# Antibody variants against the RNA-binding domain of Arabidopsis Ribonuclease 3-like protein 2

A lone tryptophan sits on a strand of the target, offering a broad aromatic surface between polar and charged neighbours. That target is the double-stranded RNA-binding (DRBM) domain of Ribonuclease 3-like protein 2 from Arabidopsis thaliana, and the binder was an antibody Fv made of heavy and light variable domains.

Target sequence: EPIVTLDDLQKQPQPVSMLFKLCHKHKKRIDIKNWKDGNVSIAVIYLDDELLASGRAENKDIARLIAAKEALRKLSE

Starting design: VH: EVQLVQSGAEVKKPGSSVKVSCKASGYNFLIYLIHWVRQAPGQGLEWIGEIQVAKEKTKYNQKFKDRATLTVDKSTSTAYMELSSLRSEDTAVYYCARAYIMNFAYRMDVWGQGTLVTVSS VL: DIQMTQSPSSVSASVGDRVTITCKASQSVSDLLAWYQQKPGKSPKLLIYKVGNLESGVPSRFSDSGSGTDFTLTISSLQPEDFATYFCQQDRRYPFTFGGGTKVEIK

Structure prediction before any mutation:
Amino acid sequence: EPIVTLDDLQKQPQPVSMLFKLCHKHKKRIDIKNWKDGNVSIAVIYLDDELLASGRAENKDIARLIAAKEALRKLSE
Amino acid sequence: EVQLVQSGAEVKKPGSSVKVSCKASGYNFLIYLIHWVRQAPGQGLEWIGEIQVAKEKTKYNQKFKDRATLTVDKSTSTAYMELSSLRSEDTAVYYCARAYIMNFAYRMDVWGQGTLVTVSS
Amino acid sequence: DIQMTQSPSSVSASVGDRVTITCKASQSVSDLLAWYQQKPGKSPKLLIYKVGNLESGVPSRFSDSGSGTDFTLTISSLQPEDFATYFCQQDRRYPFTFGGGTKVEIK
Repeated sequence: EPIVTLDDLQKQPQPVSMLFKLCHKHKKRIDIKNWKDGNVSIAVIYLDDELLASGRAENKDIARLIAAKEALRKLSE
Repeated sequence: EVQLVQSGAEVKKPGSSVKVSCKASGYNFLIYLIHWVRQAPGQGLEWIGEIQVAKEKTKYNQKFKDRATLTVDKSTSTAYMELSSLRSEDTAVYYCARAYIMNFAYRMDVWGQGTLVTVSS
Repeated sequence: DIQMTQSPSSVSASVGDRVTITCKASQSVSDLLAWYQQKPGKSPKLLIYKVGNLESGVPSRFSDSGSGTDFTLTISSLQPEDFATYFCQQDRRYPFTFGGGTKVEIK
């Protein structure tokens, strides 16, 4: 039973917010950690303490966006 | 410079255990996974398992589940692979590799130099 | 487990040759297929991940293609440093599995 449906993916104007809403609706703990590695910002997403996705960009918000989009797609399978 | 430096070669008797270390440097150890892969002489590569460093979550190839143990020491940025009940067919070079998820792929982008474990009577 | 079958097991080629290596998965791995290069006595080196994504520092003469079960690595013009063994690896399903390797040798 996918947490994220194809319809959910098509309606993702705010992927980080959508990820939190859908995971909370399904009683799953979602956690996003932010790190720096030199000039690169890294966002790592955990679902129930298991690594789900990550994103890398010079901008922190873009790194989080990339990670969230990847997480949403992984949860749709 | 990102590096994974593994412990030296080991010679073991059947039935014993081996613990291979993998010291990470040059990057944030917590944000990556460590995978373990082995290669028997003249053979291909075989995935043993992974450890997600920050949460210390492990996944094992079922073939090794009862004999392999993956751990980390976050304070020393060191990963460990222990293999018990050794047999001659466990003779191989054991590699650690860091990995991270990018666009669904588990990129194993940096590998340790390998540790030869020889099991002989 | 997803079995990865690589062919040929070896190829003898000259500098400048185009070399093609194939990899077949026993079930679909989508585009989650990586290629590694390994020289004698050295650890594997990642060349390409998730079909089409060339690692930084890997020469553009390396490319791959495929989706589902059938994949190809191509070296467009073989160079002296390319004589090595090449492995495919799927990371769609645990346990991750590797092909048996293709040794590229000097003719």

Each step made one or two swaps in the incumbent, meaning the best design up to that point, and was judged against it. All structures and binding effects described here were computed, and none was measured. Residues are numbered sequentially along each chain, not by an antibody numbering scheme.

## Step 1: heavy tyrosine 32 to leucine and tyrosine 100 to phenylalanine

Swapping heavy tyrosine 32 to leucine and heavy tyrosine 100 to phenylalanine was predicted to be harmful. The first swap removed an aromatic ring and its hydroxyl from CDR-H1, and the second removed only a hydroxyl from CDR-H3. Neither the starting design nor this variant could be placed reliably on the target, so no contacts explained the loss, and neither swap could be blamed alone. The starting design remained the incumbent.

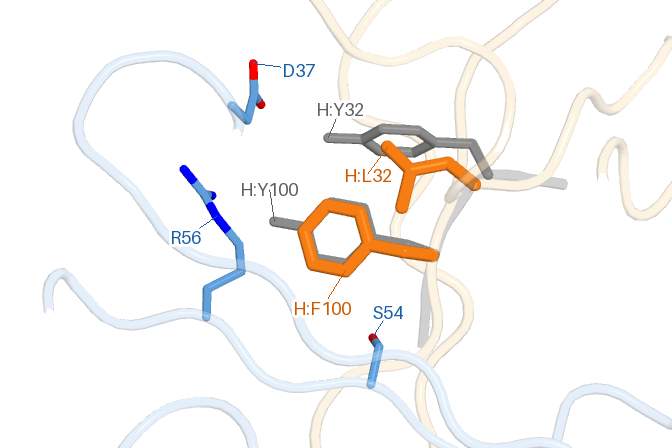
Heavy tyrosine 32 to leucine and tyrosine 100 to phenylalanine, with old side chains in gray, new ones in orange, and target Asp37, Ser54 and Arg56 in blue. Throughout, dashed lines are the polar contacts of just the one model drawn; only those that persist from model to model count as bonds in the text.

## Step 2: heavy lysine 55 to glutamine and lysine 59 to arginine

Computed binding went down with heavy lysine 55 to glutamine and heavy lysine 59 to arginine. Within CDR-H2, the pair removed one positive charge and spread another over a larger, flatter group. The binding geometry was still uncertain, leaving the cause open, and both swaps were dropped.

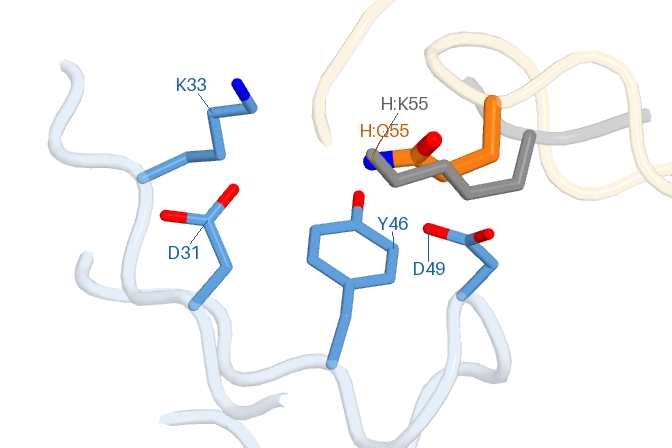
Heavy lysine 55 to glutamine, shown with target Asp31, Lys33, Tyr46 and Asp49.

## Step 3: heavy asparagine 103 to aspartate

Heavy asparagine 103 to aspartate was expected to reduce affinity. This swap put a negative charge into CDR-H3 with almost no change in shape. The charge or the loss of a hydrogen-bond donor may have mattered, but there was no dependable model of the complex to check either idea against. Asparagine stayed.

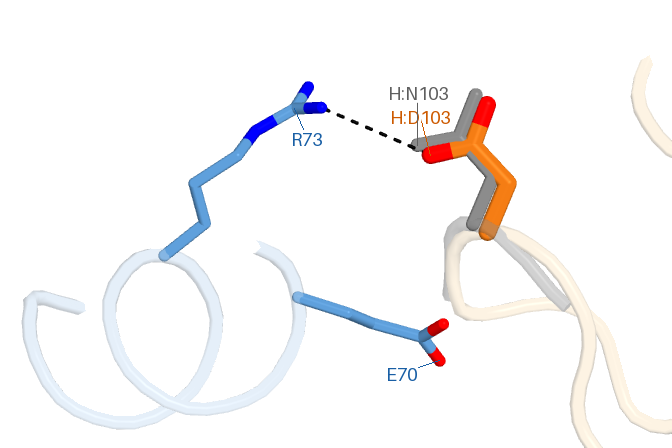
Heavy asparagine 103 to aspartate, shown with target Glu70 and Arg73.

## Step 4: heavy lysine 57 to arginine and asparagine 103 to aspartate

The variant combining heavy lysine 57 to arginine with heavy asparagine 103 to aspartate was inferior by the score. Its placement on the target was again unresolved. The charge-preserving swap in CDR-H2 did not rescue the aspartate, though its effect alone remained unknown. Neither swap was kept.

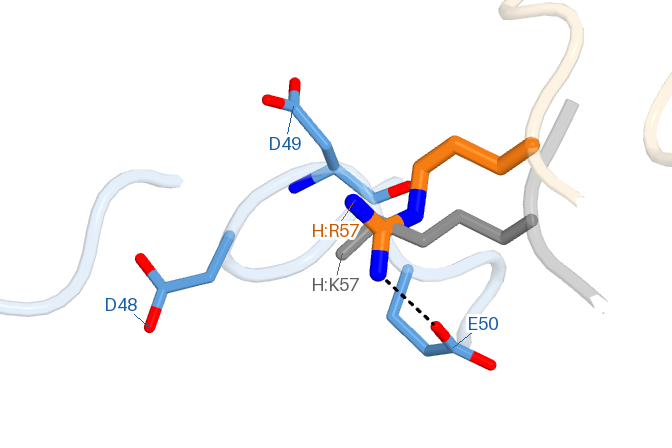
Heavy lysine 57 to arginine, shown with target Asp48, Asp49 and Glu50.

## Step 5: heavy isoleucine 101 to tyrosine

Heavy isoleucine 101 to tyrosine was predicted to be helpful, and the variant became the incumbent. With this single CDR-H3 swap, the modelled antibody took up a well-defined position. Heavy Tyr101 lay against target Leu51, Leu52 and Ala53 on a strand and against target Lys74 on a helix. It also formed a hydrogen bond with Lys74, while its backbone bonded to target Ser54.

Tyrosine plausibly suited this spot because its ring can cover nonpolar surface while its hydroxyl reaches a polar partner, which isoleucine cannot do. The backbone bond did not require tyrosine as such, but a well-seated ring may have held the loop where that bond could form.

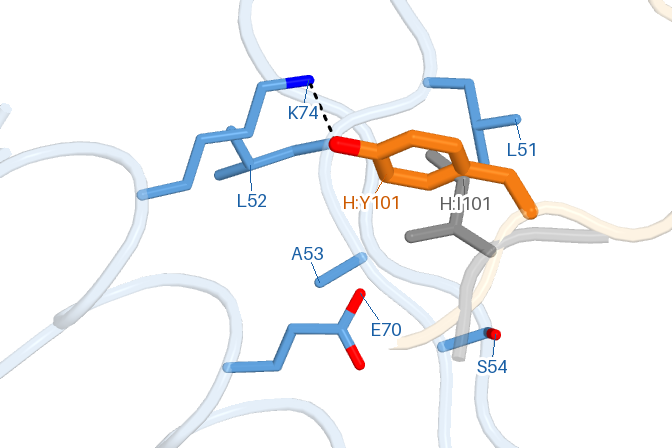
Heavy isoleucine 101 to tyrosine, shown with target Leu51, Leu52, Ala53, Ser54, Glu70 and Lys74.

## Step 6: heavy tyrosine 106 to tryptophan

Changing heavy tyrosine 106 to tryptophan sent computed binding sharply down. In the incumbent, this CDR-H3 tyrosine only grazed target Leu51, yet with tryptophan the complex no longer had a reliable arrangement. So slight a contact did not explain so large a loss. One possibility is that the bulkier ring disturbed the shape of the loop carrying heavy Tyr101. The swap was discarded.

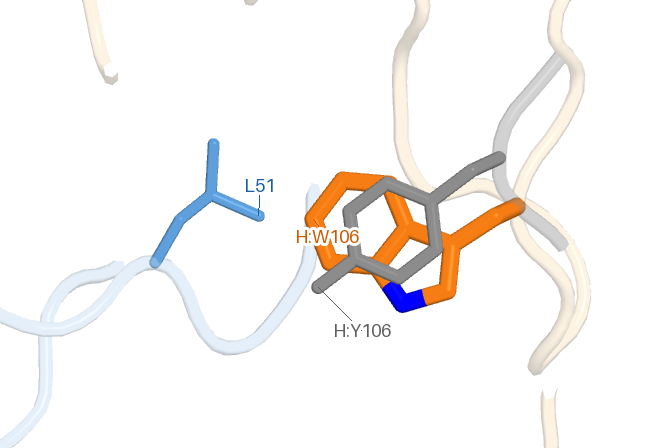
Heavy tyrosine 106 to tryptophan, shown with target Leu51.

## Step 7: heavy leucine 33 to isoleucine and phenylalanine 104 to tyrosine

Together, heavy leucine 33 to isoleucine and heavy phenylalanine 104 to tyrosine were expected to hurt badly. Beforehand, heavy Leu33 in CDR-H1 had rested on target Leu51, and heavy Phe104 in CDR-H3 on the target's helical Arg73 and Lys74. Afterwards, the antibody could not be positioned with confidence.

Both swaps look conservative, but isoleucine moves a branch next to the backbone, and tyrosine adds a hydroxyl that needs room and a partner. Either or both could have spoiled the fit. The incumbent stood.

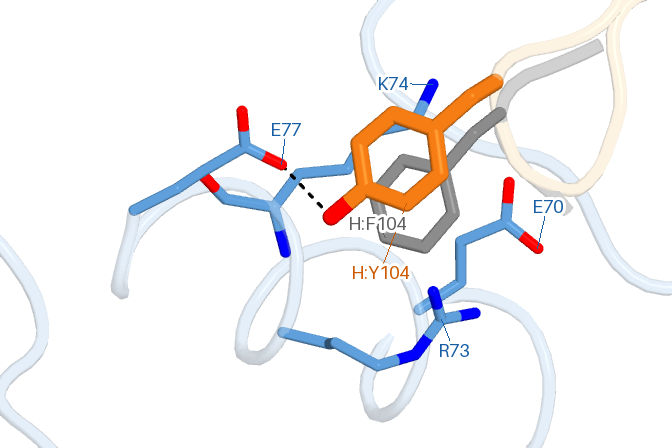
Heavy phenylalanine 104 to tyrosine, shown with target Glu70, Arg73, Lys74 and Glu77.

## Step 8: heavy isoleucine 31 to proline

Heavy isoleucine 31 to proline was expected to enhance affinity greatly, and it was carried forward. Proline sat against target Trp35 and Ile42, just as isoleucine had. The new contacts appeared elsewhere in CDR-H1, where heavy Asn28 gained a hydrogen bond to the backbone of target Lys36. It also settled against target Asp37 and bonded to it through its own backbone.

Proline restricts backbone motion while still offering a nonpolar ring to an aromatic neighbour. A reasonable inference is that it favored a loop shape that brought heavy Asn28 up to the strand, so that much of the benefit arose away from the swapped residue.

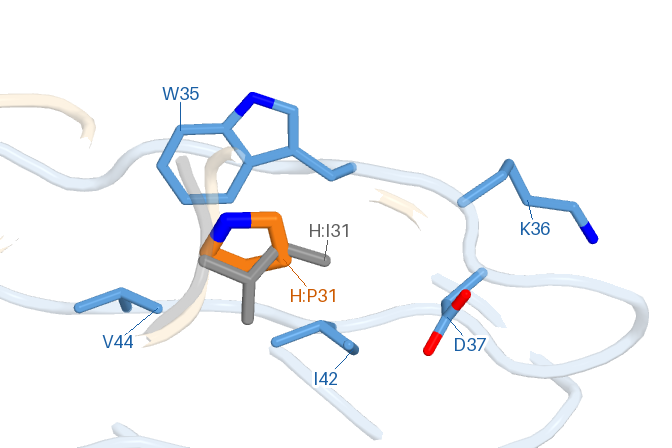
Heavy isoleucine 31 to proline, shown with target Trp35, Lys36, Asp37, Ile42 and Val44.

## Step 9: heavy glutamine 52 to tyrosine and lysine 59 to arginine

The pairing of heavy glutamine 52 to tyrosine with heavy lysine 59 to arginine was predicted to be harmful. Heavy Gln52 had brushed target Tyr46, Asp49, Glu50 and Leu51, whereas tyrosine made fuller contact with Glu50 and Leu51. Arginine preserved the salt bridge that heavy Lys59 had made with target Glu50.

These contacts gave no clear reason for the decline. Arginine at heavy position 59 had now appeared in two losing variants, but never alone, so its responsibility was unproven. Both CDR-H2 swaps were set aside.

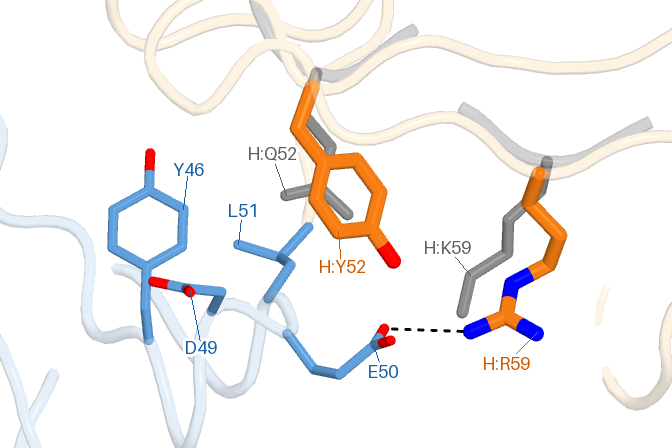
Heavy glutamine 52 to tyrosine and lysine 59 to arginine, shown with target Tyr46, Asp49, Glu50 and Leu51.

## Step 10: heavy lysine 59 to histidine and tyrosine 100 to phenylalanine

Computed binding went up with heavy lysine 59 to histidine and heavy tyrosine 100 to phenylalanine, and both entered the incumbent. Histidine replaced the salt bridge to target Glu50 with a hydrogen bond. Heavy Tyr100 had leaned only on target Arg56, while phenylalanine also reached Ile42 and Ser54. In addition, heavy Gln52 closed onto target Leu51 and heavy Met102 onto target Gly55.

Losing the hydroxyl may have let the ring sit more snugly on the sheet. However, the same phenylalanine swap had belonged to the losing pair in step 1, with another partner and on an earlier design. Since it was never isolated, the credit here belonged to the pair.

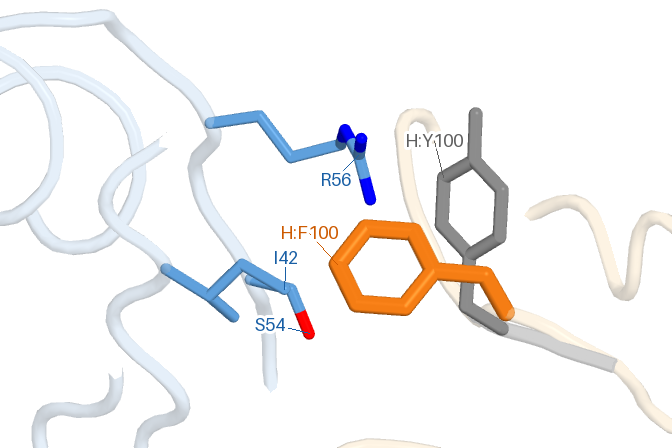
Heavy tyrosine 100 to phenylalanine, shown with target Ile42, Ser54 and Arg56.

## Step 11: heavy phenylalanine 104 to leucine

Heavy phenylalanine 104 to leucine was predicted to be harmless, though no improvement. Phenylalanine had covered target Arg73 and Lys74, and the smaller leucine kept only Lys74. This suggested that neither the aromatic ring nor its contact with Arg73 added much. The incumbent kept phenylalanine.

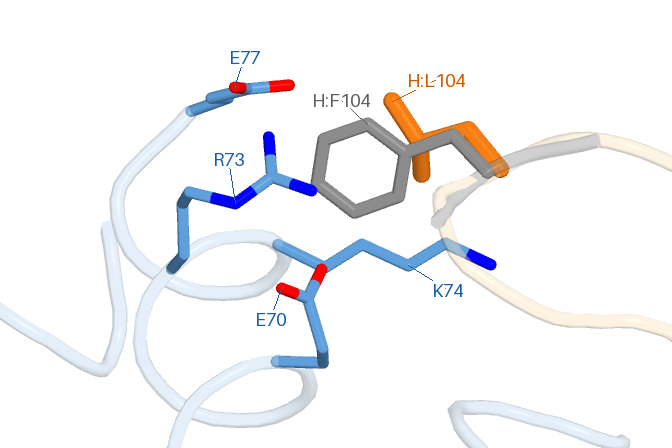
Heavy phenylalanine 104 to leucine, shown with target Glu70, Arg73, Lys74 and Glu77.

## Step 12: heavy glutamine 52 to valine

With heavy glutamine 52 to valine, computed binding stayed about level. Both side chains rested against target Leu51, so a small nonpolar group apparently served as well as glutamine. A close approach between the positive charges of heavy Lys55 and target Arg29 also disappeared, without evident benefit. The swap was not adopted.

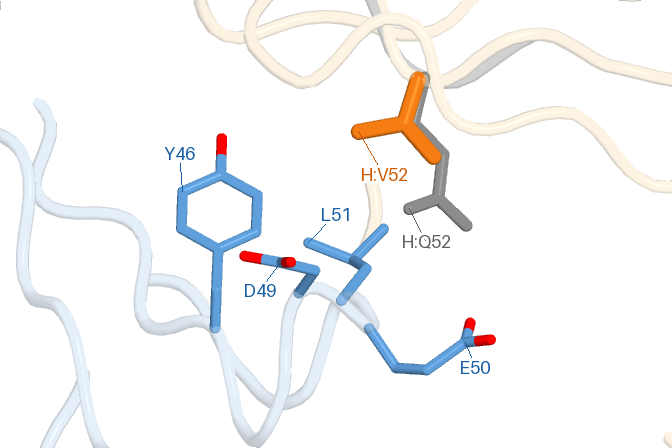
Heavy glutamine 52 to valine, shown with target Tyr46, Asp49, Glu50 and Leu51.

## Step 13: heavy glutamine 52 to valine and methionine 102 to glutamine

Combining heavy glutamine 52 to valine with heavy methionine 102 to glutamine was expected neither to help nor to hurt. Valine again held the contact with target Leu51. In CDR-H3, methionine had lain across target Gly55 and Arg56, but the more polar glutamine only skimmed Arg56.

Heavy Lys55 was no longer close to target Arg29, while a new like-charge pairing arose between heavy Arg107 and target Arg56. As valine alone had been neutral, the methionine contacts seemed dispensable, although offsetting effects were possible. The incumbent was unchanged.

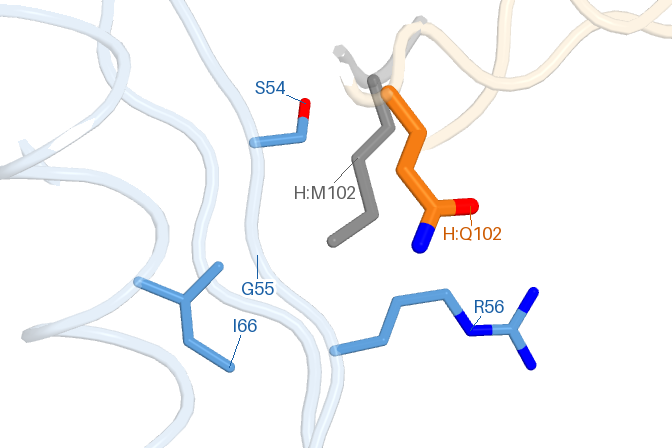
Heavy methionine 102 to glutamine, shown with target Ser54, Gly55, Arg56 and Ile66.

## Step 14: heavy alanine 54 to aspartate

Heavy alanine 54 to aspartate left the design roughly equal to the incumbent by the score. Alanine in CDR-H2 had touched target Trp35. Aspartate kept that contact, lay against target Lys33 in a salt bridge, and hydrogen-bonded to target Tyr46. Heavy Gln52 also gained packing and a hydrogen bond with Tyr46.

The added bonds brought no clear predicted gain, perhaps because they only repaid the cost of stripping water from a charged group. Alanine was retained.

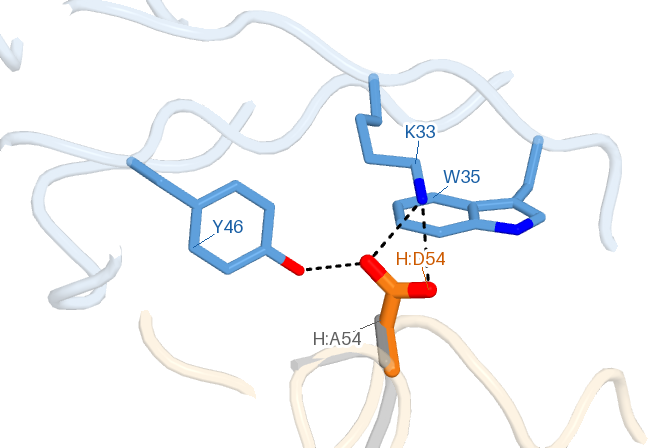
Heavy alanine 54 to aspartate, shown with target Lys33, Trp35 and Tyr46.

## Step 15: heavy phenylalanine 104 to glycine

Predicted affinity was little changed by heavy phenylalanine 104 to glycine. Removing the side chain gave up the packing against target Arg73 and Lys74 and left only a faint touch on Glu70. The close approach of heavy Lys55 to target Arg29 was also lost.

Like leucine, glycine suggested that this position contributed little. That cast some suspicion on the heavy Leu33 swap in step 7, but tolerance of smaller residues did not prove that a larger tyrosine would fit. The incumbent stayed.

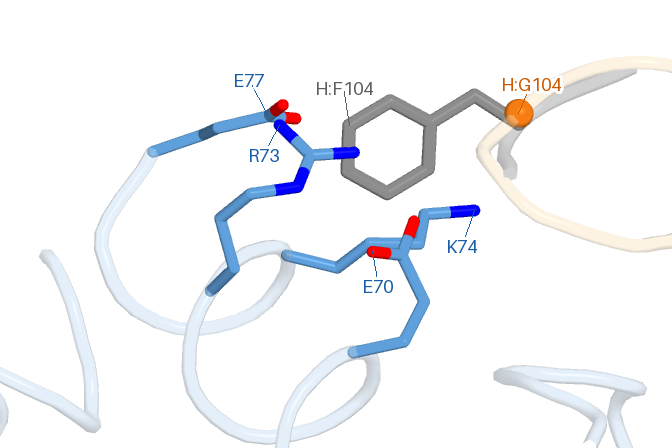
Heavy phenylalanine 104 to glycine, shown with target Glu70, Arg73, Lys74 and Glu77.

## The final design

The best design was the incumbent from step 10, which was far superior to the start by the score and had a confidently modelled interface. It carried four heavy-chain swaps: isoleucine 31 to proline, lysine 59 to histidine, tyrosine 100 to phenylalanine and isoleucine 101 to tyrosine.

Final sequence: VH: EVQLVQSGAEVKKPGSSVKVSCKASGYNFLPYLIHWVRQAPGQGLEWIGEIQVAKEKTHYNQKFKDRATLTVDKSTSTAYMELSSLRSEDTAVYYCARAFYMNFAYRMDVWGQGTLVTVSS VL: DIQMTQSPSSVSASVGDRVTITCKASQSVSDLLAWYQQKPGKSPKLLIYKVGNLESGVPSRFSDSGSGTDFTLTISSLQPEDFATYFCQQDRRYPFTFGGGTKVEIK

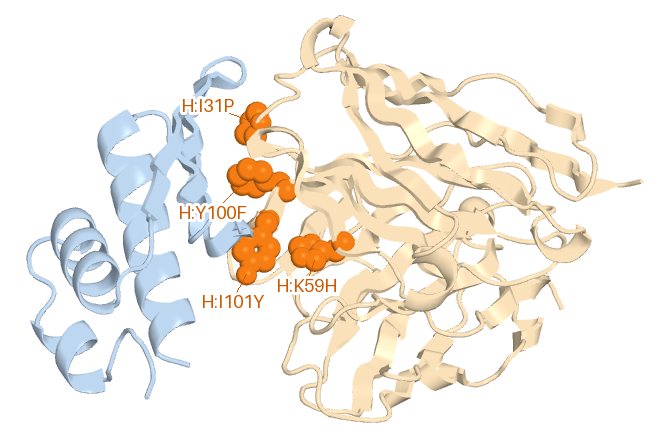
The whole final complex, with the target in pale blue, the binder in pale orange, and side chains that differ from the start as orange spheres.

## What this target wants from a binder

The predictions favored heavy-chain loops laid across the target's strands, with rings on nonpolar surface and hydrogen bonds involving the backbone. The clearest support was for tyrosine at heavy 101, spanning target Leu51 to Ser54 and reaching Lys74, and for proline at heavy 31, against target Trp35 and Ile42, with heavy Asn28 bonding to target Lys36 and Asp37. Phenylalanine at heavy 100 on the sheet and histidine at heavy 59 beside target Glu50 were favored as a pair.

Around these, heavy Leu30 and Leu33 covered target Trp35 and Leu51 respectively, and heavy Tyr32 hydrogen-bonded to target Asp37 and Arg56. Heavy Lys55 formed salt bridges with target Asp31 and Asp49, despite lying near Arg29 and Lys33, and heavy Lys57 paired with target Glu50. None of these supporting positions was tested alone.

The predictions tolerated smaller residues at heavy 52 and 104, glutamine at 102 alongside valine at 52, and aspartate at 54, but rewarded none of them. They argued most strongly against tryptophan at heavy 106 and against isoleucine at 33 combined with tyrosine at 104. They also disfavored aspartate at heavy 103 and the pair containing leucine at 32, both on the starting design, as well as both pairs containing arginine at 59. Overall, they favored preserving the fit of CDR-H1 and CDR-H3 against the sheet over simply adding contacts.